The binder covers a patch on the ClpS core domain of an Amycolatopsis adaptor protein, where two helices and their neighboring loops present aromatic rings, small side chains and several charges.

Target sequence: MEAERHWAVVVHNDDANTHAGVAYVVGRVFGLPVDRGFEFADDVHESGSSVLTWCSTQDTAEDLVARLQVHGLHATVGIPS

Starting design, a 66-residue minibinder: QRPFGPGMERTVVRIMRGWLPEVKRLKKEDPEAFEKDLEQFELFKEISVKRAPSLKKELEEIVSQV

The two are predicted to dock like this:
Amino acid sequence: MEAERHWAVVVHNDDANTHAGVAYVVGRVFGLPVDRGFEFADDVHESGSSVLTWCSTQDTAEDLVARLQVHGLHATVGIPS
Amino acid sequence: QRPFGPGMERTVVRIMRGWLPEVKRLKKEDPEAFEKDLEQFELFKEISVKRAPSLKKELEEIVSQV
Repeated sequence: MEAERHWAVVVHNDDANTHAGVAYVVGRVFGLPVDRGFEFADDVHESGSSVLTWCSTQDTAEDLVARLQVHGLHATVGIPS
Repeated sequence: QRPFGPGMERTVVRIMRGWLPEVKRLKKEDPEAFEKDLEQFELFKEISVKRAPSLKKELEEIVSQV
């Protein structure tokens, strides 16, 4: 009965994007409050990448990744493990 | 909190200058969305000033234009 979460939306650290840029984009595209967006951006920088959210369908994850990419973020769809 | 480097300071200013017209449009078009967007706009300034105090005057000027 439960939907399984199969597809991660992963944001990767890169030289082209700053903490402020990541925080801004995830706020505008995904709706994170700005303070949570800065926390997420710090985690991306410290860890090299971080999962923004989990999607129940591949299409949803790919759409979100494409929207992040249009705003200049390095994002991909990942699969658990 | 990690201080911003010089490239980050320019990026923060660019972001807020690009965001300002959207906040002003919402002020006229959708008061509920405006209040929410303004809260985030001001919070972005607040966090950015903490990380780069030298930006305080310029970012406050941008917010004042709302």

The binder's first helix runs past the target's Thr18, Ala20 and Tyr24, and its second past Val34, Phe38 and Asp42. Every structure and effect on binding here is a prediction model's presumably sensible guess, not a measurement. Each variant is built on and compared with the working design, the best so far. Substitutions and headings refer to binder positions.

## Positions 15 and 22

What do I15L and E22D do together? Ile15 rests on the target's Ala20 and Tyr24, and Glu22 forms a salt bridge with its Arg28.

The modelled interaction gets weaker. Asp22 keeps the bridge, but Leu15 touches only Tyr24. Leucine branches farther from the backbone, which may leave a gap over Ala20.

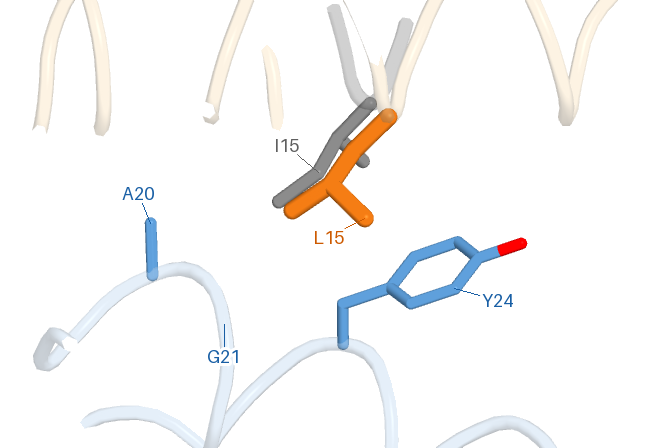
I15L beside target Ala20 and Tyr24, with the old side chain gray, the new one orange and target residues blue. Dashes in these pictures mark polar contacts in a single prediction; the discussion ignores those that don't recur across predictions.

## Positions 12 and 19

How does V12L fare alongside W19I? Val12 grazes the target's Ala20, while Trp19 lies against its Tyr24 and Arg28.

The modelled interaction weakens sharply, and no reliable pose emerges. Isoleucine probably cannot cover what the broad tryptophan ring does, though crowding by Leu12 could also contribute.

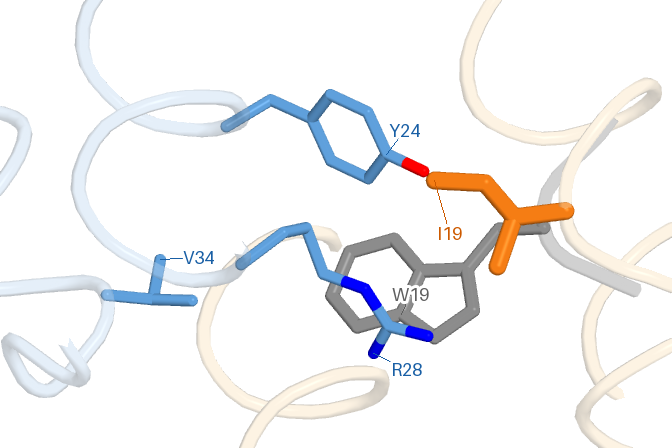
W19I, overlaid on the earlier pose, near target Tyr24 and Arg28.

## Position 47

Ile47 sits against the target's Asp35 and Phe38. What happens with I47F?

This variant has a much weaker modelled interaction and no dependable placement. Both side chains are hydrophobic, so shape is the likely issue: a rigid ring may not fit this close to the target helix.

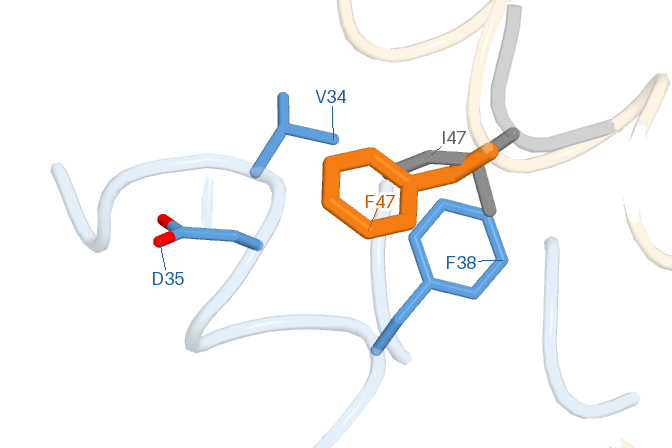
I47F with target Val34, Asp35 and Phe38.

## Positions 8 and 15

What follows from M8K with I15S? Met8 touches the target's Thr18, His19 and Ala20, and Ile15 covers its Ala20 and Tyr24.

The modelled interaction becomes far weaker, leaving the pose uncertain. Serine offers little hydrophobic surface, and lysine brings positive charge to the start of a target helix, where it is usually unfavorable. Either could be responsible.

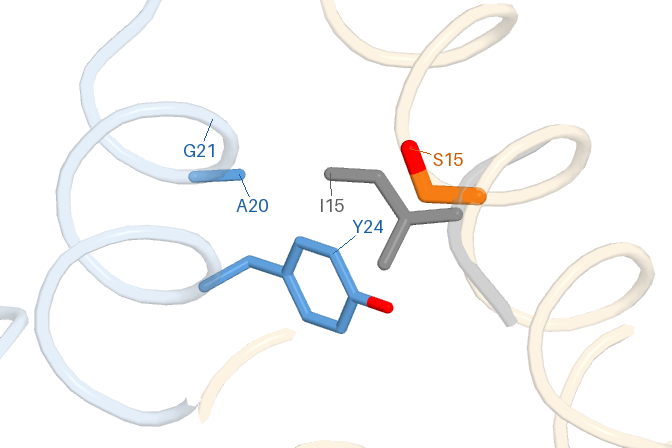
I15S, overlaid on the earlier pose, near target Ala20 and Tyr24.

## Positions 22 and 44

Glu22 pairs with the target's Arg28, and Phe44 nestles among its Ala20, Tyr24, Val34 and Phe38. How do E22T and F44V affect binding?

The model gives a much weaker interaction and cannot settle on a pose. Valine seems too small to span both target helices, although the loss of the charge at 22 is not tested separately.

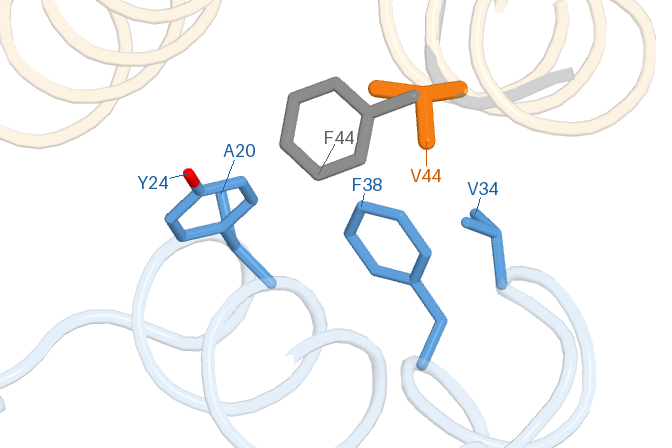
F44V, overlaid on the earlier pose, among target Ala20, Tyr24, Val34 and Phe38.

## Position 22

What does E22D do alone, shortening the side chain that pairs with the target's Arg28?

The modelled interaction is essentially unchanged, and Glu22 stays. Aspartate still makes the bridge, and binder Thr11 now rests on target Thr18. This points to I15L as the likely cost in the first variant.

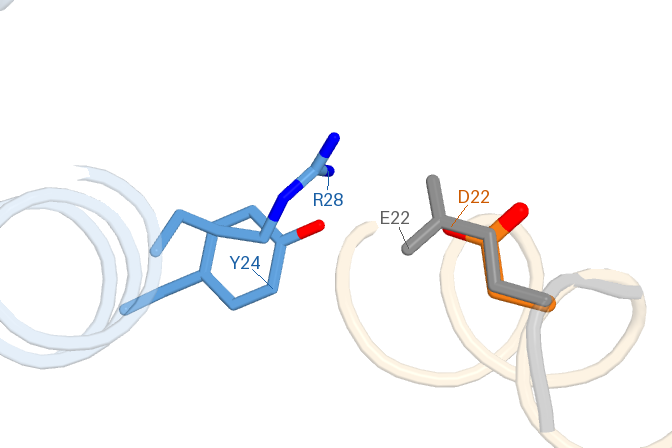
E22D with target Tyr24 and Arg28.

## Position 43

Leu43 lies against the target's Val34 and Asp35. What comes of L43R?

The modelled interaction holds about level, so Leu43 remains. Arginine keeps both contacts and adds a salt bridge to Asp35, while binder Arg51 picks up target Phe38. An exposed bridge may barely repay the cost of displacing water from its charges.

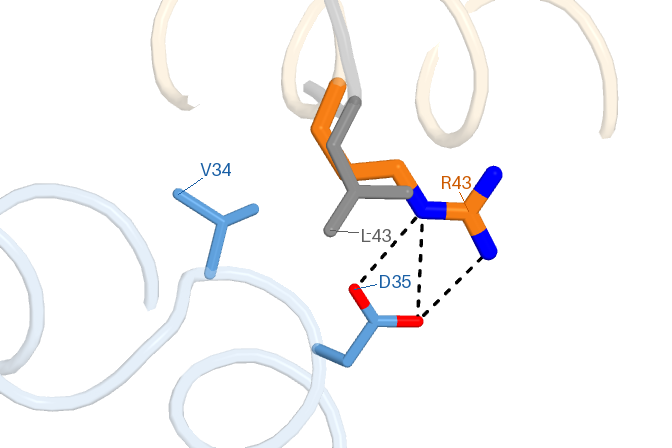
L43R beside target Val34 and Asp35.

## Positions 44 and 48

How does the design respond to F44M and S48D? Phe44 contacts the target's Ala20, Tyr24, Val34 and Phe38, and Ser48 just brushes Phe38.

A far weaker modelled interaction results, with no trustworthy pose. Flexible methionine may fill the space less well than a ring, and Asp48 would put a charge beside a hydrophobic group. Their effects cannot be separated here.

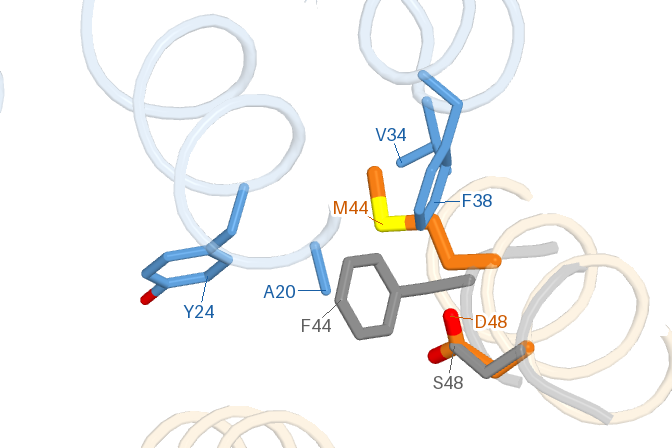
F44M and S48D, overlaid on the earlier pose, near target Tyr24, Val34 and Phe38.

## Position 40

Gln40 touches the target's Val34 and hydrogen-bonds to its backbone. What does Q40K change?

The modelled interaction gets weaker. Lys40 still touches Val34 but makes no hydrogen bond. Binder Leu43 loses target Asp35 and Phe44 loses Ala20, though Arg51 gains Phe38. Glutamine's amide can accept a hydrogen bond, as lysine's amine cannot, and may thereby hold the second helix in place.

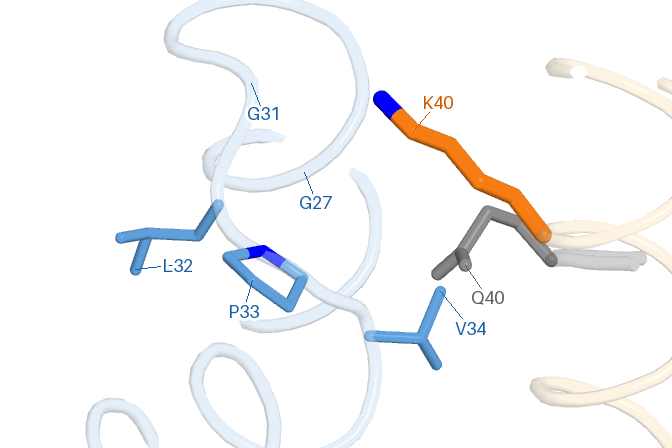
Q40K near target Pro33 and Val34.

## Position 11

Thr11 makes only glancing contact with the target's Thr18. What is the effect of T11D?

The modelled interaction gets stronger, and this variant becomes the working design. Asp11 both rests against Thr18 and hydrogen-bonds to it. Its short side chain appears to place an accepting oxygen at a suitable distance.

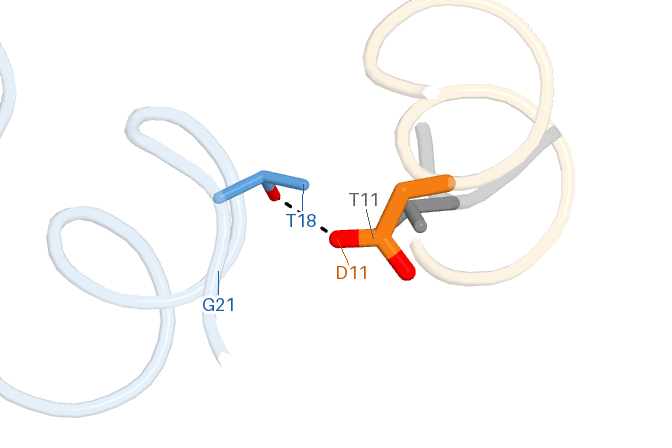
T11D with target Thr18 and Gly21.

## Positions 11 and 51

What about D11K with R51M? Asp11 hydrogen-bonds to the target's Thr18, while Arg51 leans on its Phe38 and bridges to its Asp42.

The modelled interaction is much weaker, and the binder's position becomes unclear. Lysine cannot accept a hydrogen bond and methionine cannot form a salt bridge, so the pair probably removes a polar anchor from each helix.

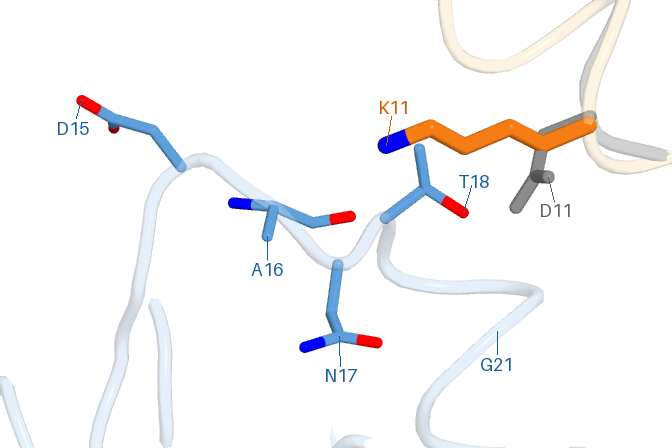
D11K, overlaid on the earlier pose, near target Asn17, Thr18 and Gly21.

## Position 11 again

Asp11 touches and hydrogen-bonds to the target's Thr18. How does D11E, one carbon longer, compare?

It weakens the modelled interaction. Glu11 keeps the contact but loses the hydrogen bond. With the charge unchanged, reach is the likely explanation.

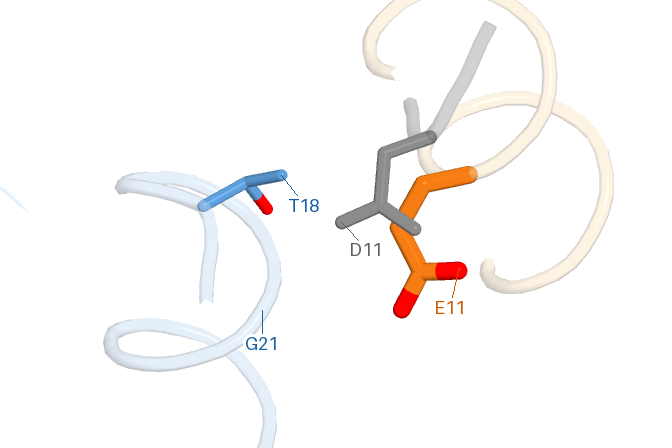
D11E with target Thr18 and Gly21.

## Positions 8 and 19

Met8 lies on the target's Thr18, His19 and Ala20, and Trp19 starts out against its Tyr24 and Arg28. Where do M8Y and W19V lead?

The modelled interaction falls off steeply, without a credible pose. Tyrosine may be too bulky at 8. Both variants that shrink Trp19 fare badly, suggesting the ring matters, though each carries a second substitution.

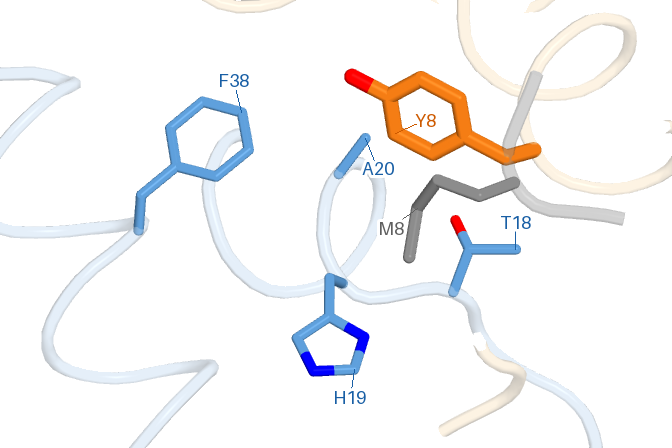
M8Y near target Thr18, His19, Ala20 and Phe38.

## Positions 8 and 31

What do M8E and P31E bring? Met8 touches the target's Thr18, His19 and Ala20, while Pro31, in the second helix, has no lasting target contact.

The modelled interaction strengthens, and both substitutions are carried forward. Glu8 rests on Thr18 and His19 and hydrogen-bonds to the backbone of His19 and Ala20. These begin a target helix, where free NH groups suit a carboxylate. Glu31 makes no steady contact but could affect the binder's fold, and the salt bridge from binder Glu22 to target Arg28 is present, so Glu8 cannot take sole credit.

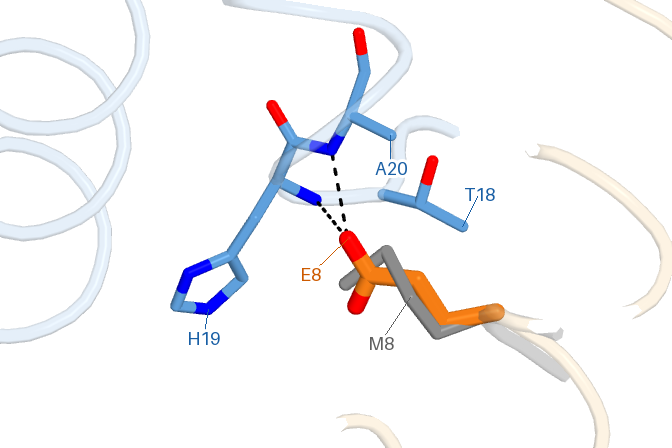
M8E beside target Thr18, His19 and Ala20.

## Positions 7 and 37

Gly7 has no persistent target contact, and Asp37 forms a salt bridge with the target's Arg28. How do G7R and D37E play out?

The modelled interaction grows stronger, making this the working design. Arg7 lies on target Thr18 and hydrogen-bonds to the backbone of Asp15 and Ala16, presumably through their carbonyl oxygens. Binder residues 37 and 22 both lose their bridges to Arg28, and Arg51 leaves Phe38. The new loop contacts plausibly outweigh these losses, though neither substitution is tested alone.

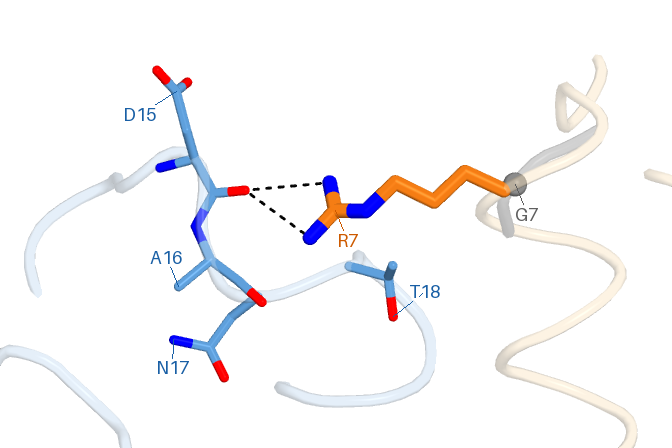
G7R along the target loop from Asp15 to Thr18.

## Positions 43 and 48

What happens when L43I joins S48D? Leu43 contacts the target's Val34 and Asp35, and Ser48 sits at the edge of its Phe38.

The modelled interaction turns far weaker, and no clear pose is found. S48D now appears in two such variants, so its charge near Phe38 is suspect. Isoleucine's different branching could also disturb the packing.

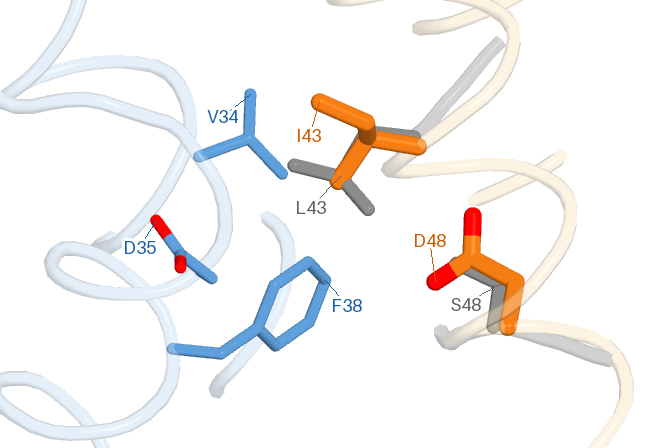
L43I and S48D, overlaid on the earlier pose, near target Val34, Asp35 and Phe38.

## Positions 1 and 11

Gln1, on the binder's tail, skims the target's Asp42, and Asp11 hydrogen-bonds to its Thr18. What do Q1L and D11S do?

The modelled interaction stays about the same, and neither is kept. Ser11 preserves the hydrogen bond. Leu1 tucks among target residues including His19, Val22, Ala41 and His45, its backbone bonding to Asn13, Asp14 and His45, while binder Arg2 meets Asn17 and Thr18. However, Arg7 loses its loop hydrogen bonds and Phe4 leaves target Phe38, so gains and losses may cancel.

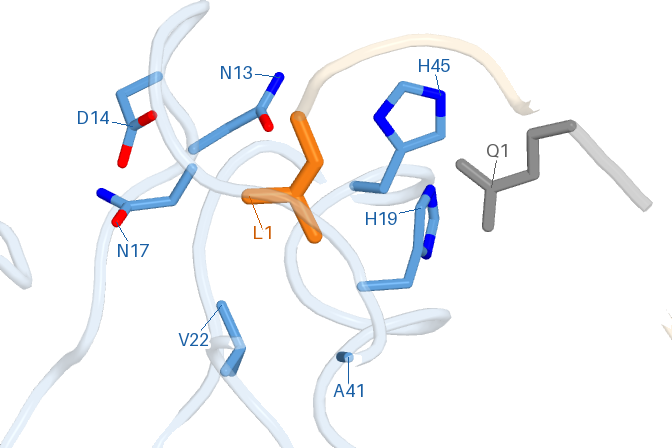
Q1L, with the old binder overlaid on the new pose, near target His19, Val22, Ala41 and His45.

## What the predictions favor

The best design overall carries G7R, M8E, T11D, P31E and D37E. Its modelled interaction is far stronger than the starting design's, and its interface is confidently predicted.

Final design: QRPFGPREERDVVRIMRGWLPEVKRLKKEDEEAFEKELEQFELFKEISVKRAPSLKKELEEIVSQV

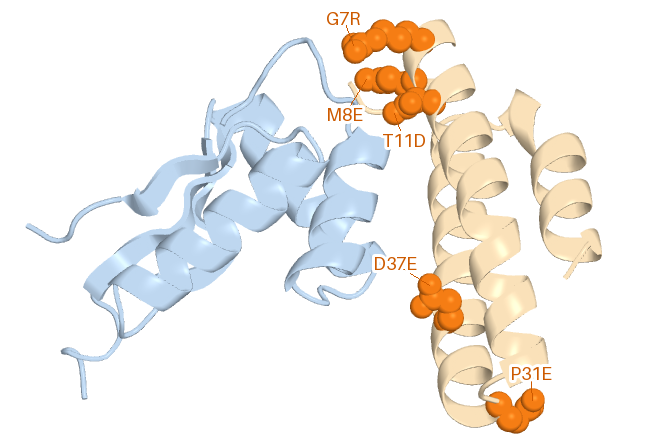
The final complex, with the target pale blue, the binder pale orange and side chains that differ from the start as orange spheres.

The predictions favor a closely fitted hydrophobic center. Binder Phe44 spans the target's Ala20, Tyr24, Val34 and Phe38, flanked by Ile15 and Trp19 on Tyr24 and by Ile47 on Phe38. Position 43 takes leucine or arginine.

Around the target's Thr18, they favor well-placed polar groups: arginine at binder position 7 for the loop backbone, a short hydrogen-bonding residue such as aspartate at 11, and glutamate at 8, although its backbone bonds are not evident in the final model. On the second helix, Gln40 holds the backbone of target Val34 and Arg51 pairs with Asp42. Salt bridges to target Arg28 appear dispensable.

They disfavor phenylalanine at binder position 47, lysine at 40 and longer side chains at 11. Paired substitutions also suggest, less certainly, avoiding changes to Ile15, smaller residues at 19 or 44, and aspartate at 48.